# Design review: a nanobody against the FBXO3 ApaG domain

The target was the ApaG domain of human F-box only protein 3.

Target sequence: VATTGDITVSVSTSFLPELSSVHPPHYFFTYRIRIEMSKDALPEKACQLDSRYWRITNAKGDVEEVQGPGVVGEFPIISPGRVYEYTSCTTFSTTSGYMEGYYTFHFLYFKDKIFNVAIPRFHMACPTFRV

Starting nanobody, numbered sequentially along the chain: QVQLVESGGGLVQPGGSLRLSCAASGFSFDSDEVYGMGWFRQAPGQGLEAVAAIRRIGGSLYYADSVKGRFTISRDNSKNTLYLQMNSLRAEDTAVYYCAAYIREKYSPLLYTPYWGQGTLVTVSS

Computed backbone of the complex, before any changes:
């Protein structure tokens, strides 16, 4: 969980053995992101997500960076009291890894004002191989 | 616009058979962008359970232990359709069955978006 100004980002994860492989090693995870603006935020704080940045690191220290528009093909508007959730998936060649990054937003009523919202580092590990 | 549409559900007696279909549009099942595809089910009052999957990596099929030997996943690329052949059906197979596909995001080799159909009901009852 991380809060940037009036926006809170929460993450939950799950391992998908049905899509994972040991030979070759390819471990598949879902992550569910919850983006919420405080109901007490001023109406002028309404904003729209423009892009995301990810830094994805496996247990060997290999890093992949992702920069792209929107999330899951969408550009959600976040306003006071709004909760937006989406699910996406990642893969690692190792039994564990982590992701971190930020979303870039602009204010709806001040469109040249751009700001970043942190995505807290979250770890993923395969339960059957944690030993 | 990715779309998955399930069909073939219905009422069947224990020991019977059904074949579920999942027609895909907006993408091709044989595309290298598709990491995997499969069938999931949700029984009344239960969570979602993976039933069977085709995985691009490793070239292998997945089956839940509860369905091994009774269910067969397959696909027909010319019809862009995923199938689940269900034989020797049991009352505990009663559930809504969902088709899913995991498609690579445009800007990353590591990220995939899950797409789901709306489900088809299978009822196994005397």
């Amino acid at each position: 969980v991380a809060t940037t100004g009036d926006i809170t980002v929460s993450v939950s994860t799950s391992f998908l053995p049905e899509l994972s492989s040991v030979h070759p090693p390819h471990y598949f995870f879902t992550y569910r992101i919850r983006i919420e603006m405080s109901k007490d935020a001023l109406p002028e704080k309404a904003c729209q997500l423009d892009s995301r940045y990810w830094r994805i690191t496996n247990a060997k220290g290999d890093v992949e960076e992702v920069q792209g528009p929107g999330v899951v093909g969408e550009f959600p508007i976040i306003s006071p009291g709004r909760v937006y959730e989406y699910t996406s998936c990642t893969t690692f060649s190792t039994t564990s890894g982590y992701m971190e990054g930020y979303y870039t937003f602009h204010f709806l009523y001040f469109k040249d004002k751009i700001f970043n919202v942190a995505i807290p580092r979250f770890h993923m590990a395969c339960p059957t191989f944690r030993v | 616009q990715v779309q998955l549409v399930e069909s073939g559900g219905g009422l069947v007696q224990p020991g019977g058979s059904l074949r579920l279909s999942c027609a895909a549009s907006g993408f091709s099942f044989d595309s290298d962008e598709v990491y995997g595809m499969g069938w999931f089910r949700q029984a009344p009052g239960q969570g979602l359970e993976a039933v069977a999957a085709i995985r691009r990596i490793g070239g292998s099929l997945y089956y839940a232990d509860s369905v091994k030997g009774r269910f067969t996943i397959s696909r027909d690329n010319s019809k862009n359709t995923l199938y689940l052949q269900m034989n020797s059906l049991r009352a505990e197979d009663t559930a809504v069955y969902y088709c899913a596909a995991y498609i690579r995001e445009k800007y990353s080799p590591l990220l995939y978006t899950p797409y789901w159909g709306q489900g088809t009901l299978v009822t196994v009852s005397s």

All structures and outcomes here are computed predictions, with no binding measurements behind them.

## Round 1

Y102→F/Y107→G, in the binder's CDR3, left predicted affinity about level, so the starting design remained the reference. F102 kept the tyrosine's contacts with target L16, L19, F28 and C89, suggesting that the ring mattered more than the hydroxyl. G107 gave up contact with target G68 and P69 at no evident net cost.

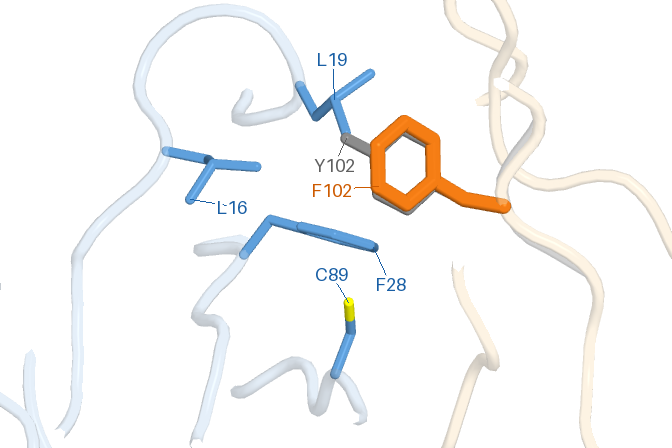
Y102→F, with the old side chain in gray, the new one in orange and target L16, L19, F28 and C89 in blue. Here and below, any dashes link polar atoms that lie close in one sampled model; the discussion ignores those that don't recur across predictions.

## Round 2

Y35→S/R55→Y/Y62→H/L110→N sharply decreased predicted affinity. In the reference, binder Y35 lay against target L19, H26, F28 and T91, R55 and Y62 met the target's E18–S20 loop, and L110 covered target I56 and E64. The variant could not be placed reliably. Disturbing several patches at once probably explained the loss, but no single change could be blamed.

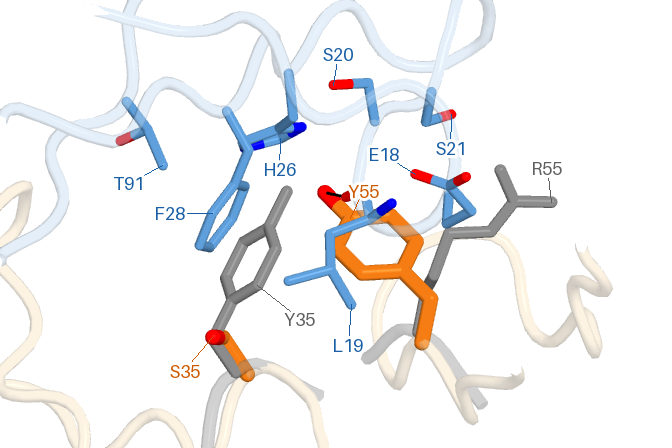
R55→Y and Y35→S beside target E18, L19, S20, H26 and F28.

## Round 3

R55→I/P109→R increased predicted affinity, and the variant became the reference. In CDR2, I55 stayed against target L19 but lost the arginine's hydrogen bond to the target S20 backbone. In CDR3, proline had simply rested on target E64, whereas R109 formed a salt bridge and a backbone hydrogen bond with it. The charge pairing, the nonpolar match to leucine or both may have helped.

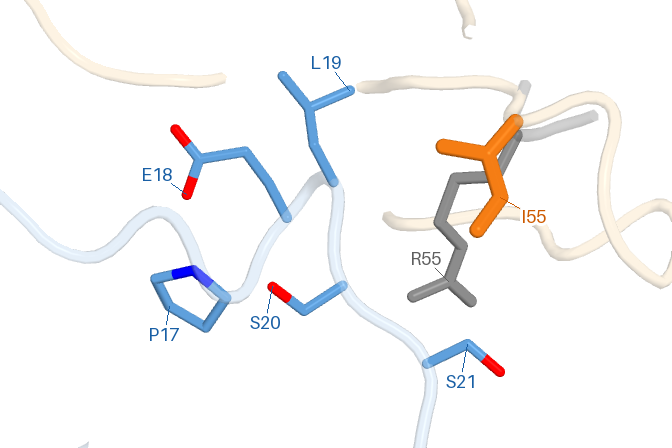
R55→I beside the target stretch from P17 to S21.

## Round 4

Predicted affinity decreased steeply with Y102→K/L110→Y/Y112→E/P114→T. Binder Y102 and Y112 had both leaned on target F28, while P114 met target T87 and C89. Charges in this largely nonpolar patch were plausibly costly, as was a bulkier residue beside target I56, though no dependable bound structure emerged to show it.

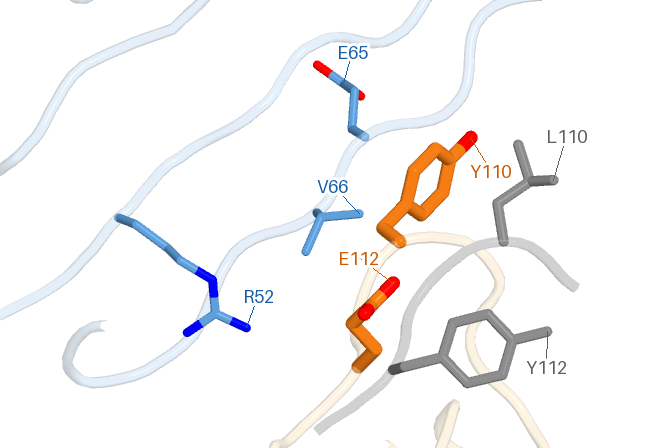
L110→Y and Y112→E near target R52, E65 and V66, with the old binder overlaid on the new pose.

## Round 5

E105→L/Y107→V/L110→K/L111→Y brought a large decrease in predicted affinity. Leucine could not reproduce binder E105's salt bridge to target R52 or its hydrogen bond to target S88. The binder's two leucines over target I56 also gave way to more polar residues. Either loss may have mattered, but the variant's binding geometry was uncertain.

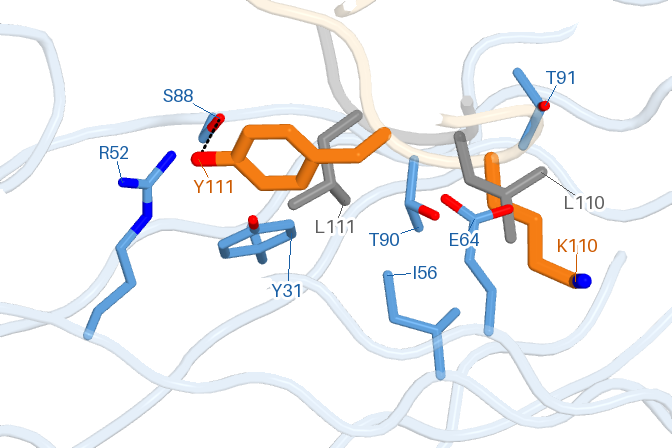
L110→K and L111→Y among target Y31, I56, E64, T90 and T91.

## Round 6

With R109→L/T113→W, predicted affinity decreased greatly. Leucine removed the charge that had paired with target E64, and tryptophan put a large ring where threonine had touched target V72. Crowding there was a plausible cause, but the changes were not separated and the modelled complex was unreliable.

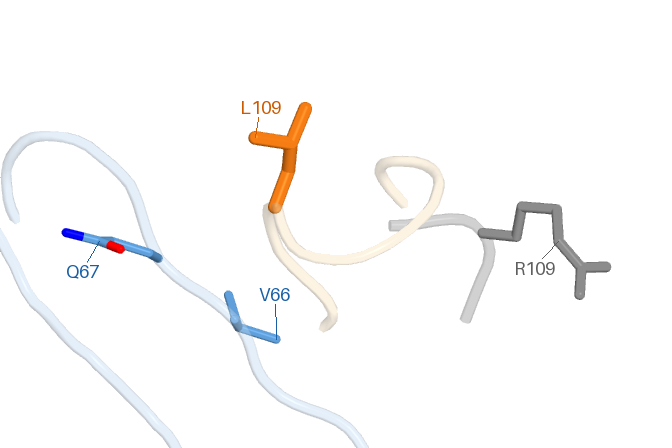
R109→L near target V66 and Q67, with the old binder superimposed on the new pose.

## Round 7

I57→V/Y112→F slightly increased predicted affinity, and both changes were carried forward. V57 still touched target P24 and H26. F112 kept its ring against target F28 and its backbone hydrogen bonds to target S88 and C89. Neither trimmed group seemed necessary, although the unchanged contacts did not explain the small gain.

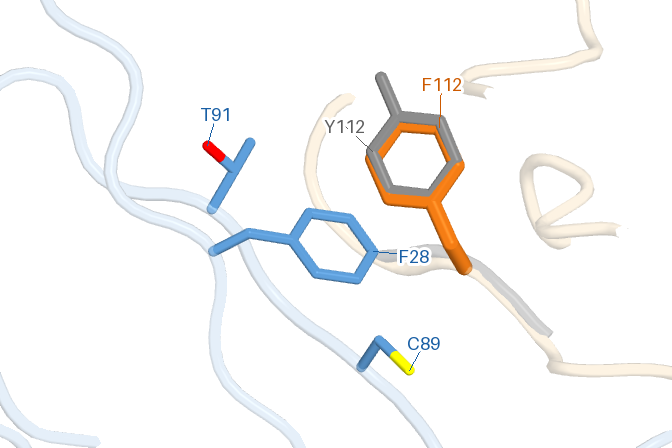
Y112→F beside target F28, C89 and T91.

## Round 8

E105→N/Y107→V/F112→K/P114→T strongly decreased predicted affinity. Lysine replaced the ring on target F28, asparagine removed the charge facing target R52, and threonine replaced the rigid proline on target T87 and C89. No trustworthy pose resulted. As in round 4, a charge at binder position 112 was suspect, but both rounds also carried P114→T.

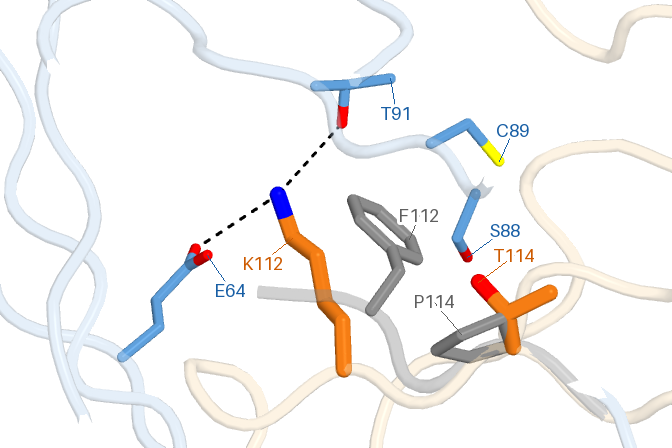
F112→K and P114→T near target E64, S88, C89 and T91, with the old binder overlaid on the new pose.

## Round 9

Predicted affinity decreased with M37→L/Y102→F. Neither residue at binder position 37 made sustained contact with the target, and F102 still met target L19, F28 and C89. Elsewhere, binder F40, Y107 and P114 lost touch with target E18, P69 and T87, respectively, while contacts formed with target E64 and T91. Altered packing within the nanobody may have shifted its loops.

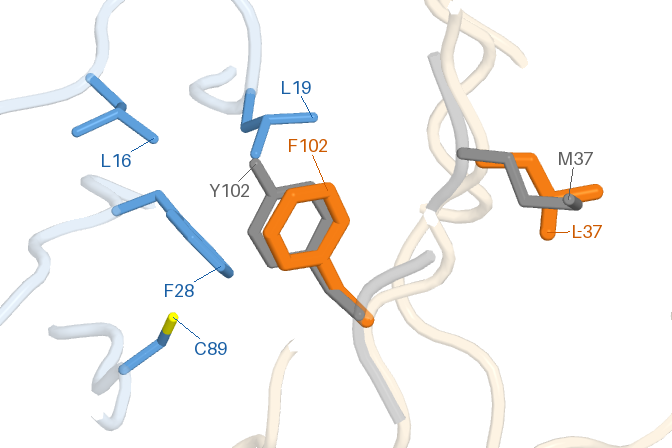
Y102→F and M37→L, shown with target L16, L19, F28 and C89.

## Round 10

E33→D/G59→N/Y102→F/R109→P decreased predicted affinity. Binder positions 33 and 59 had no lasting target contacts, and F102 kept its partners. Restoring proline removed the salt bridge and backbone hydrogen bond to target E64, while binder F112 traded contact with target F28 for T91. The lost polar bonds were a possible cause, though not an isolated one.

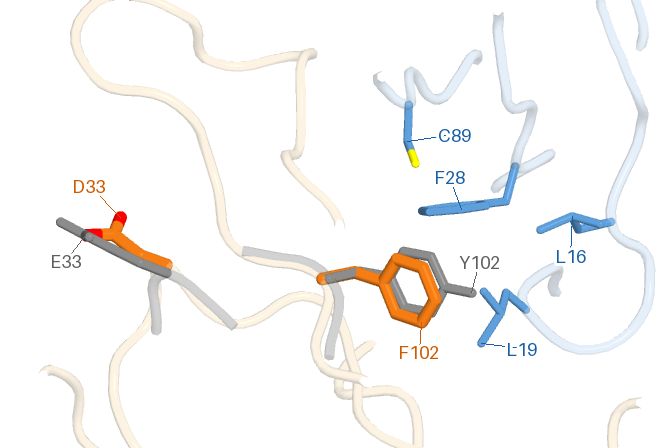
Y102→F and E33→D, shown with target L16, L19, F28 and C89.

## Round 11

Y102→F/E105→Q left predicted affinity essentially unchanged, and the reference stood. F102 again held the same contacts. Q105 exchanged the salt bridge with target R52 for a hydrogen bond and still bonded to target S88. A neutral polar side chain of similar length therefore seemed sufficient.

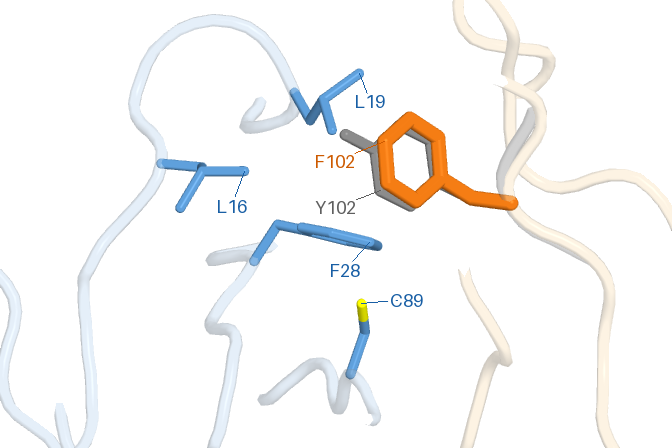
Y102→F among target L16, L19, F28 and C89.

## Round 12

Predicted affinity held roughly steady with Y35→W/G36→A/Y102→F/R109→P, which was not adopted. W35 preserved the hydrogen bond to the target L19 backbone and lay against target H26 and F28, while A36 added contact with that leucine. P109 again lost the polar bonds to target E64. Either the CDR1 changes compensated, or those bonds mattered less than round 10 had suggested.

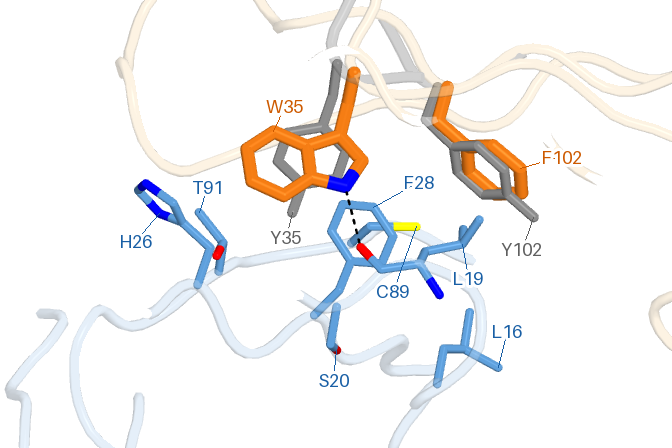
Y35→W and Y102→F beside target L19, H26, F28 and C89.

## Round 13

Y62→R/L110→I/L111→H/F112→L produced a large decrease in predicted affinity. H111 hydrogen-bonded to target Y31 but lost the leucine's contacts with target T90 and M99. R62 still reached target E18, I110 gained contacts, and L112 retained its backbone bonds. Extra contacts were thus no guarantee of improvement. Burying a polar histidine or losing the rings at binder positions 62 and 112 may have outweighed them.

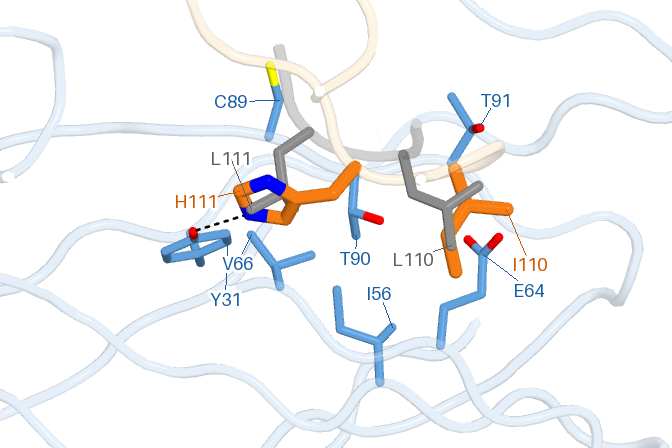
L111→H and L110→I among target Y31, I56, E64, V66 and T90.

## Round 14

V57→S/K106→W decreased predicted affinity. Serine lost the valine's contacts with target P24 and H26. Binder K106 had only grazed target R52, and tryptophan found no stable partner. Losing the small nonpolar CDR2 contact was a reasonable explanation, although binder L111 also parted from target T90.

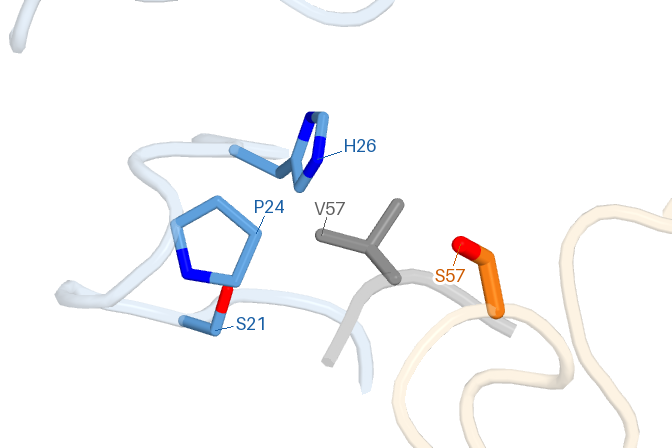
V57→S beside target S21, P24 and H26.

## Round 15

Y35→L/G58→L/E105→W/F112→T decreased predicted affinity by a wide margin. The changes removed two rings from target F28, took away the polar partner of target R52 and S88, and added bulk near target P24. Any of these could have contributed, and the pose was too uncertain to tell them apart.

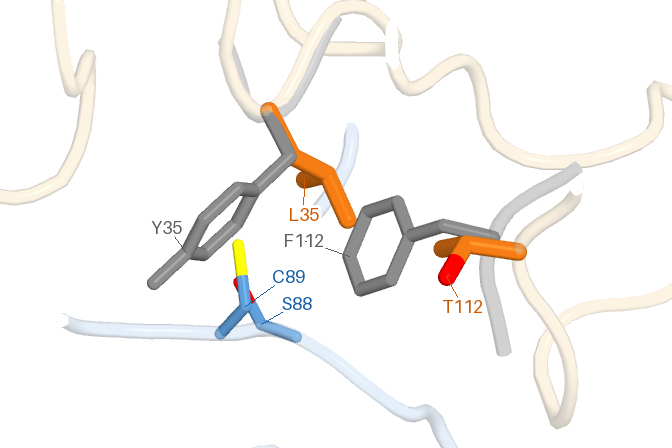
Y35→L and F112→T near target S88 and C89, with the old binder superimposed on the new pose.

## Round 16

Predicted affinity increased with S31→D/E105→Q/Y107→G/L110→S, making this the new reference. S110 gave up the leucine's contact with target I56 but hydrogen-bonded to target E64 through both side chain and backbone, keeping its backbone bonds to target T90 and T91. Binder R109 meanwhile lost its salt bridge to that glutamate.

Q105 bonded to target R52 and S88, G107 just brushed target V66, and D31 had no regular partner. The serine's bonds offered an attractive explanation, since E105→Q and Y107→G had appeared in neutral rounds, but the gain belonged to the combination.

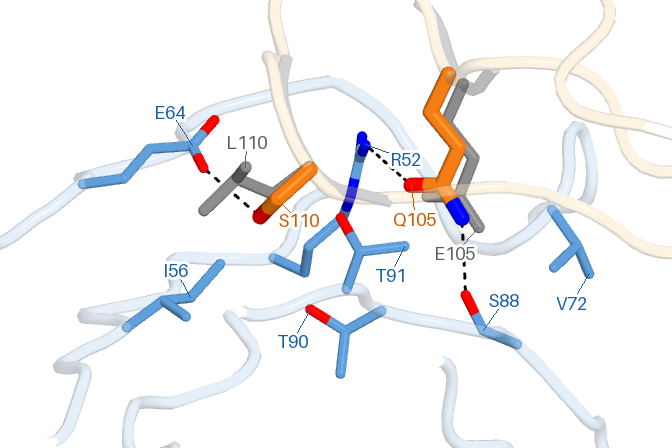
L110→S and E105→Q among target R52, I56, E64, S88, T90 and T91.

## Round 17

S28→P/Y102→F gave a slight decrease in predicted affinity. Binder position 28 did not engage the target before or after, and F102 kept the tyrosine's contacts. Binder F40, F112 and T113 lost contact with target E18, F28 and V72, respectively, hinting at a small shift that either change could have caused.

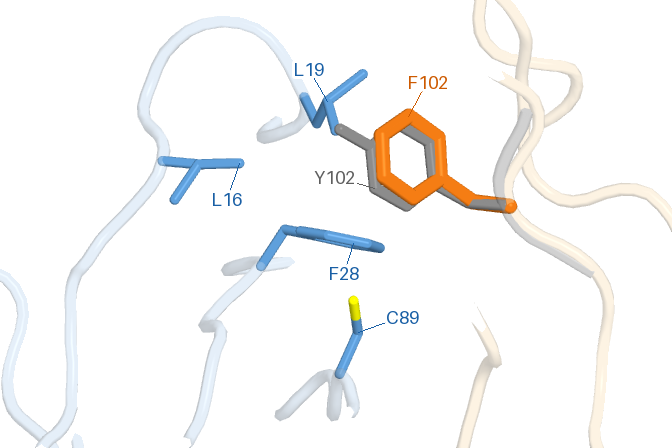
Y102→F beside target L16, L19, F28 and C89.

## Round 18

With Y35→F/Y62→M/G107→W/F112→L, predicted affinity decreased sharply. F35 stayed on target F28 but lost the hydrogen bond to the target L19 backbone, which both tyrosine and tryptophan had supplied. M62 still met target E18, W107 scarcely reached target E64, and L112 kept its backbone bonds. The missing donor may have mattered, as may the loss of rings at binder positions 62 and 112, shared with round 13.

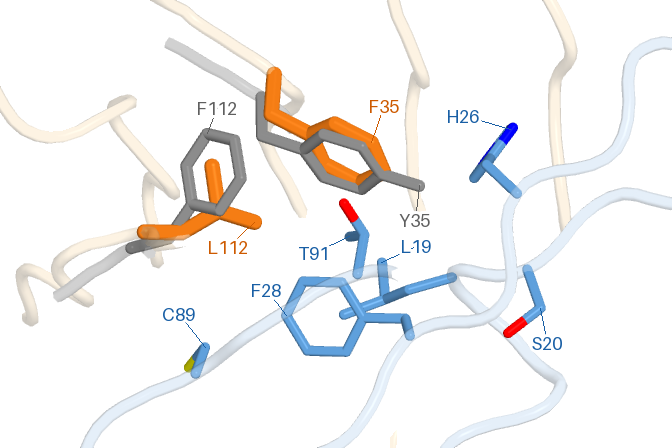
Y35→F and F112→L among target L19, H26, F28, C89 and T91.

## Round 19

Y62→K/L111→F greatly decreased predicted affinity. K62 remained on target E18 and added a hydrogen bond to the target S20 backbone. F111 reached target Y31, E64 and M99 as well as W54, I56 and V66, but left T90. Binder F40, S108 and F112 lost contact with target E18, V66 and F28, respectively. The larger ring may have displaced CDR3, though replacing Y62 could equally have been responsible.

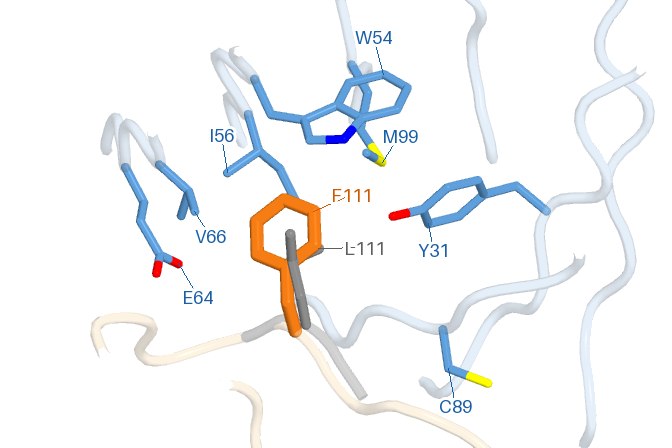
L111→F among target Y31, W54, I56, V66 and M99.

## The final design

The round 16 reference was the best design overall, with predicted affinity far above the start and a confidently modelled interface. It carried S31→D/R55→I/I57→V/E105→Q/Y107→G/P109→R/L110→S/Y112→F.

Final sequence: QVQLVESGGGLVQPGGSLRLSCAASGFSFDDDEVYGMGWFRQAPGQGLEAVAAIIRVGGSLYYADSVKGRFTISRDNSKNTLYLQMNSLRAEDTAVYYCAAYIRQKGSRSLFTPYWGQGTLVTVSS

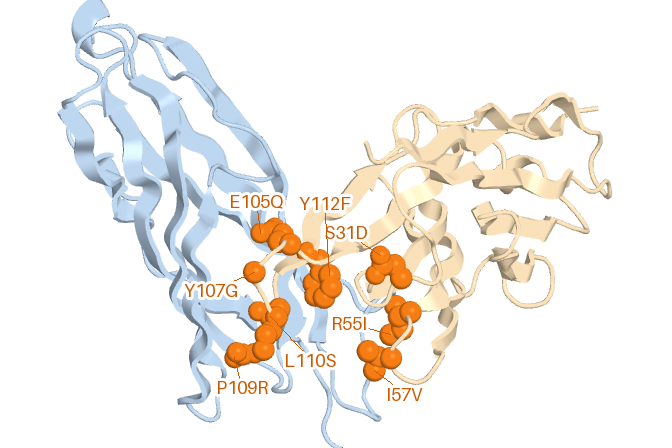
The whole final complex, with the target in pale blue, the binder in pale orange and side chains that differ from the start as orange spheres.

## What this target wants from a binder

The predictions favored a CDR3 whose backbone, at positions 110 and 112, paired with the target's S88–T91 strand. They favored leucine at binder position 111, against target W54, I56 and V66, and aromatic rings at 102 and 112 around target F28. Phenylalanine served at 112 but showed no advantage over tyrosine at 102. Polar partners suited the target's charged residues: binder Q105 or E105 for target R52, and binder R109 with S110 for target E64. The final design had hydrogen bonds at both sites and neither salt bridge.

Along the target's E18–H26 loop, the favored designs had an aromatic hydrogen-bond donor at binder position 35, compact nonpolar residues at 55 and 57, and tyrosine at 62. Binder position 107 needed no side chain.

Designs fared poorly in the predictions when they carried a charge at binder position 102, a nonaromatic residue at 112, a ring at 111, tryptophan at 113, threonine at 114, a replacement for Y62, or serine, leucine or phenylalanine at 35. Every round combined changes, so these preferences remain inferences about individual positions.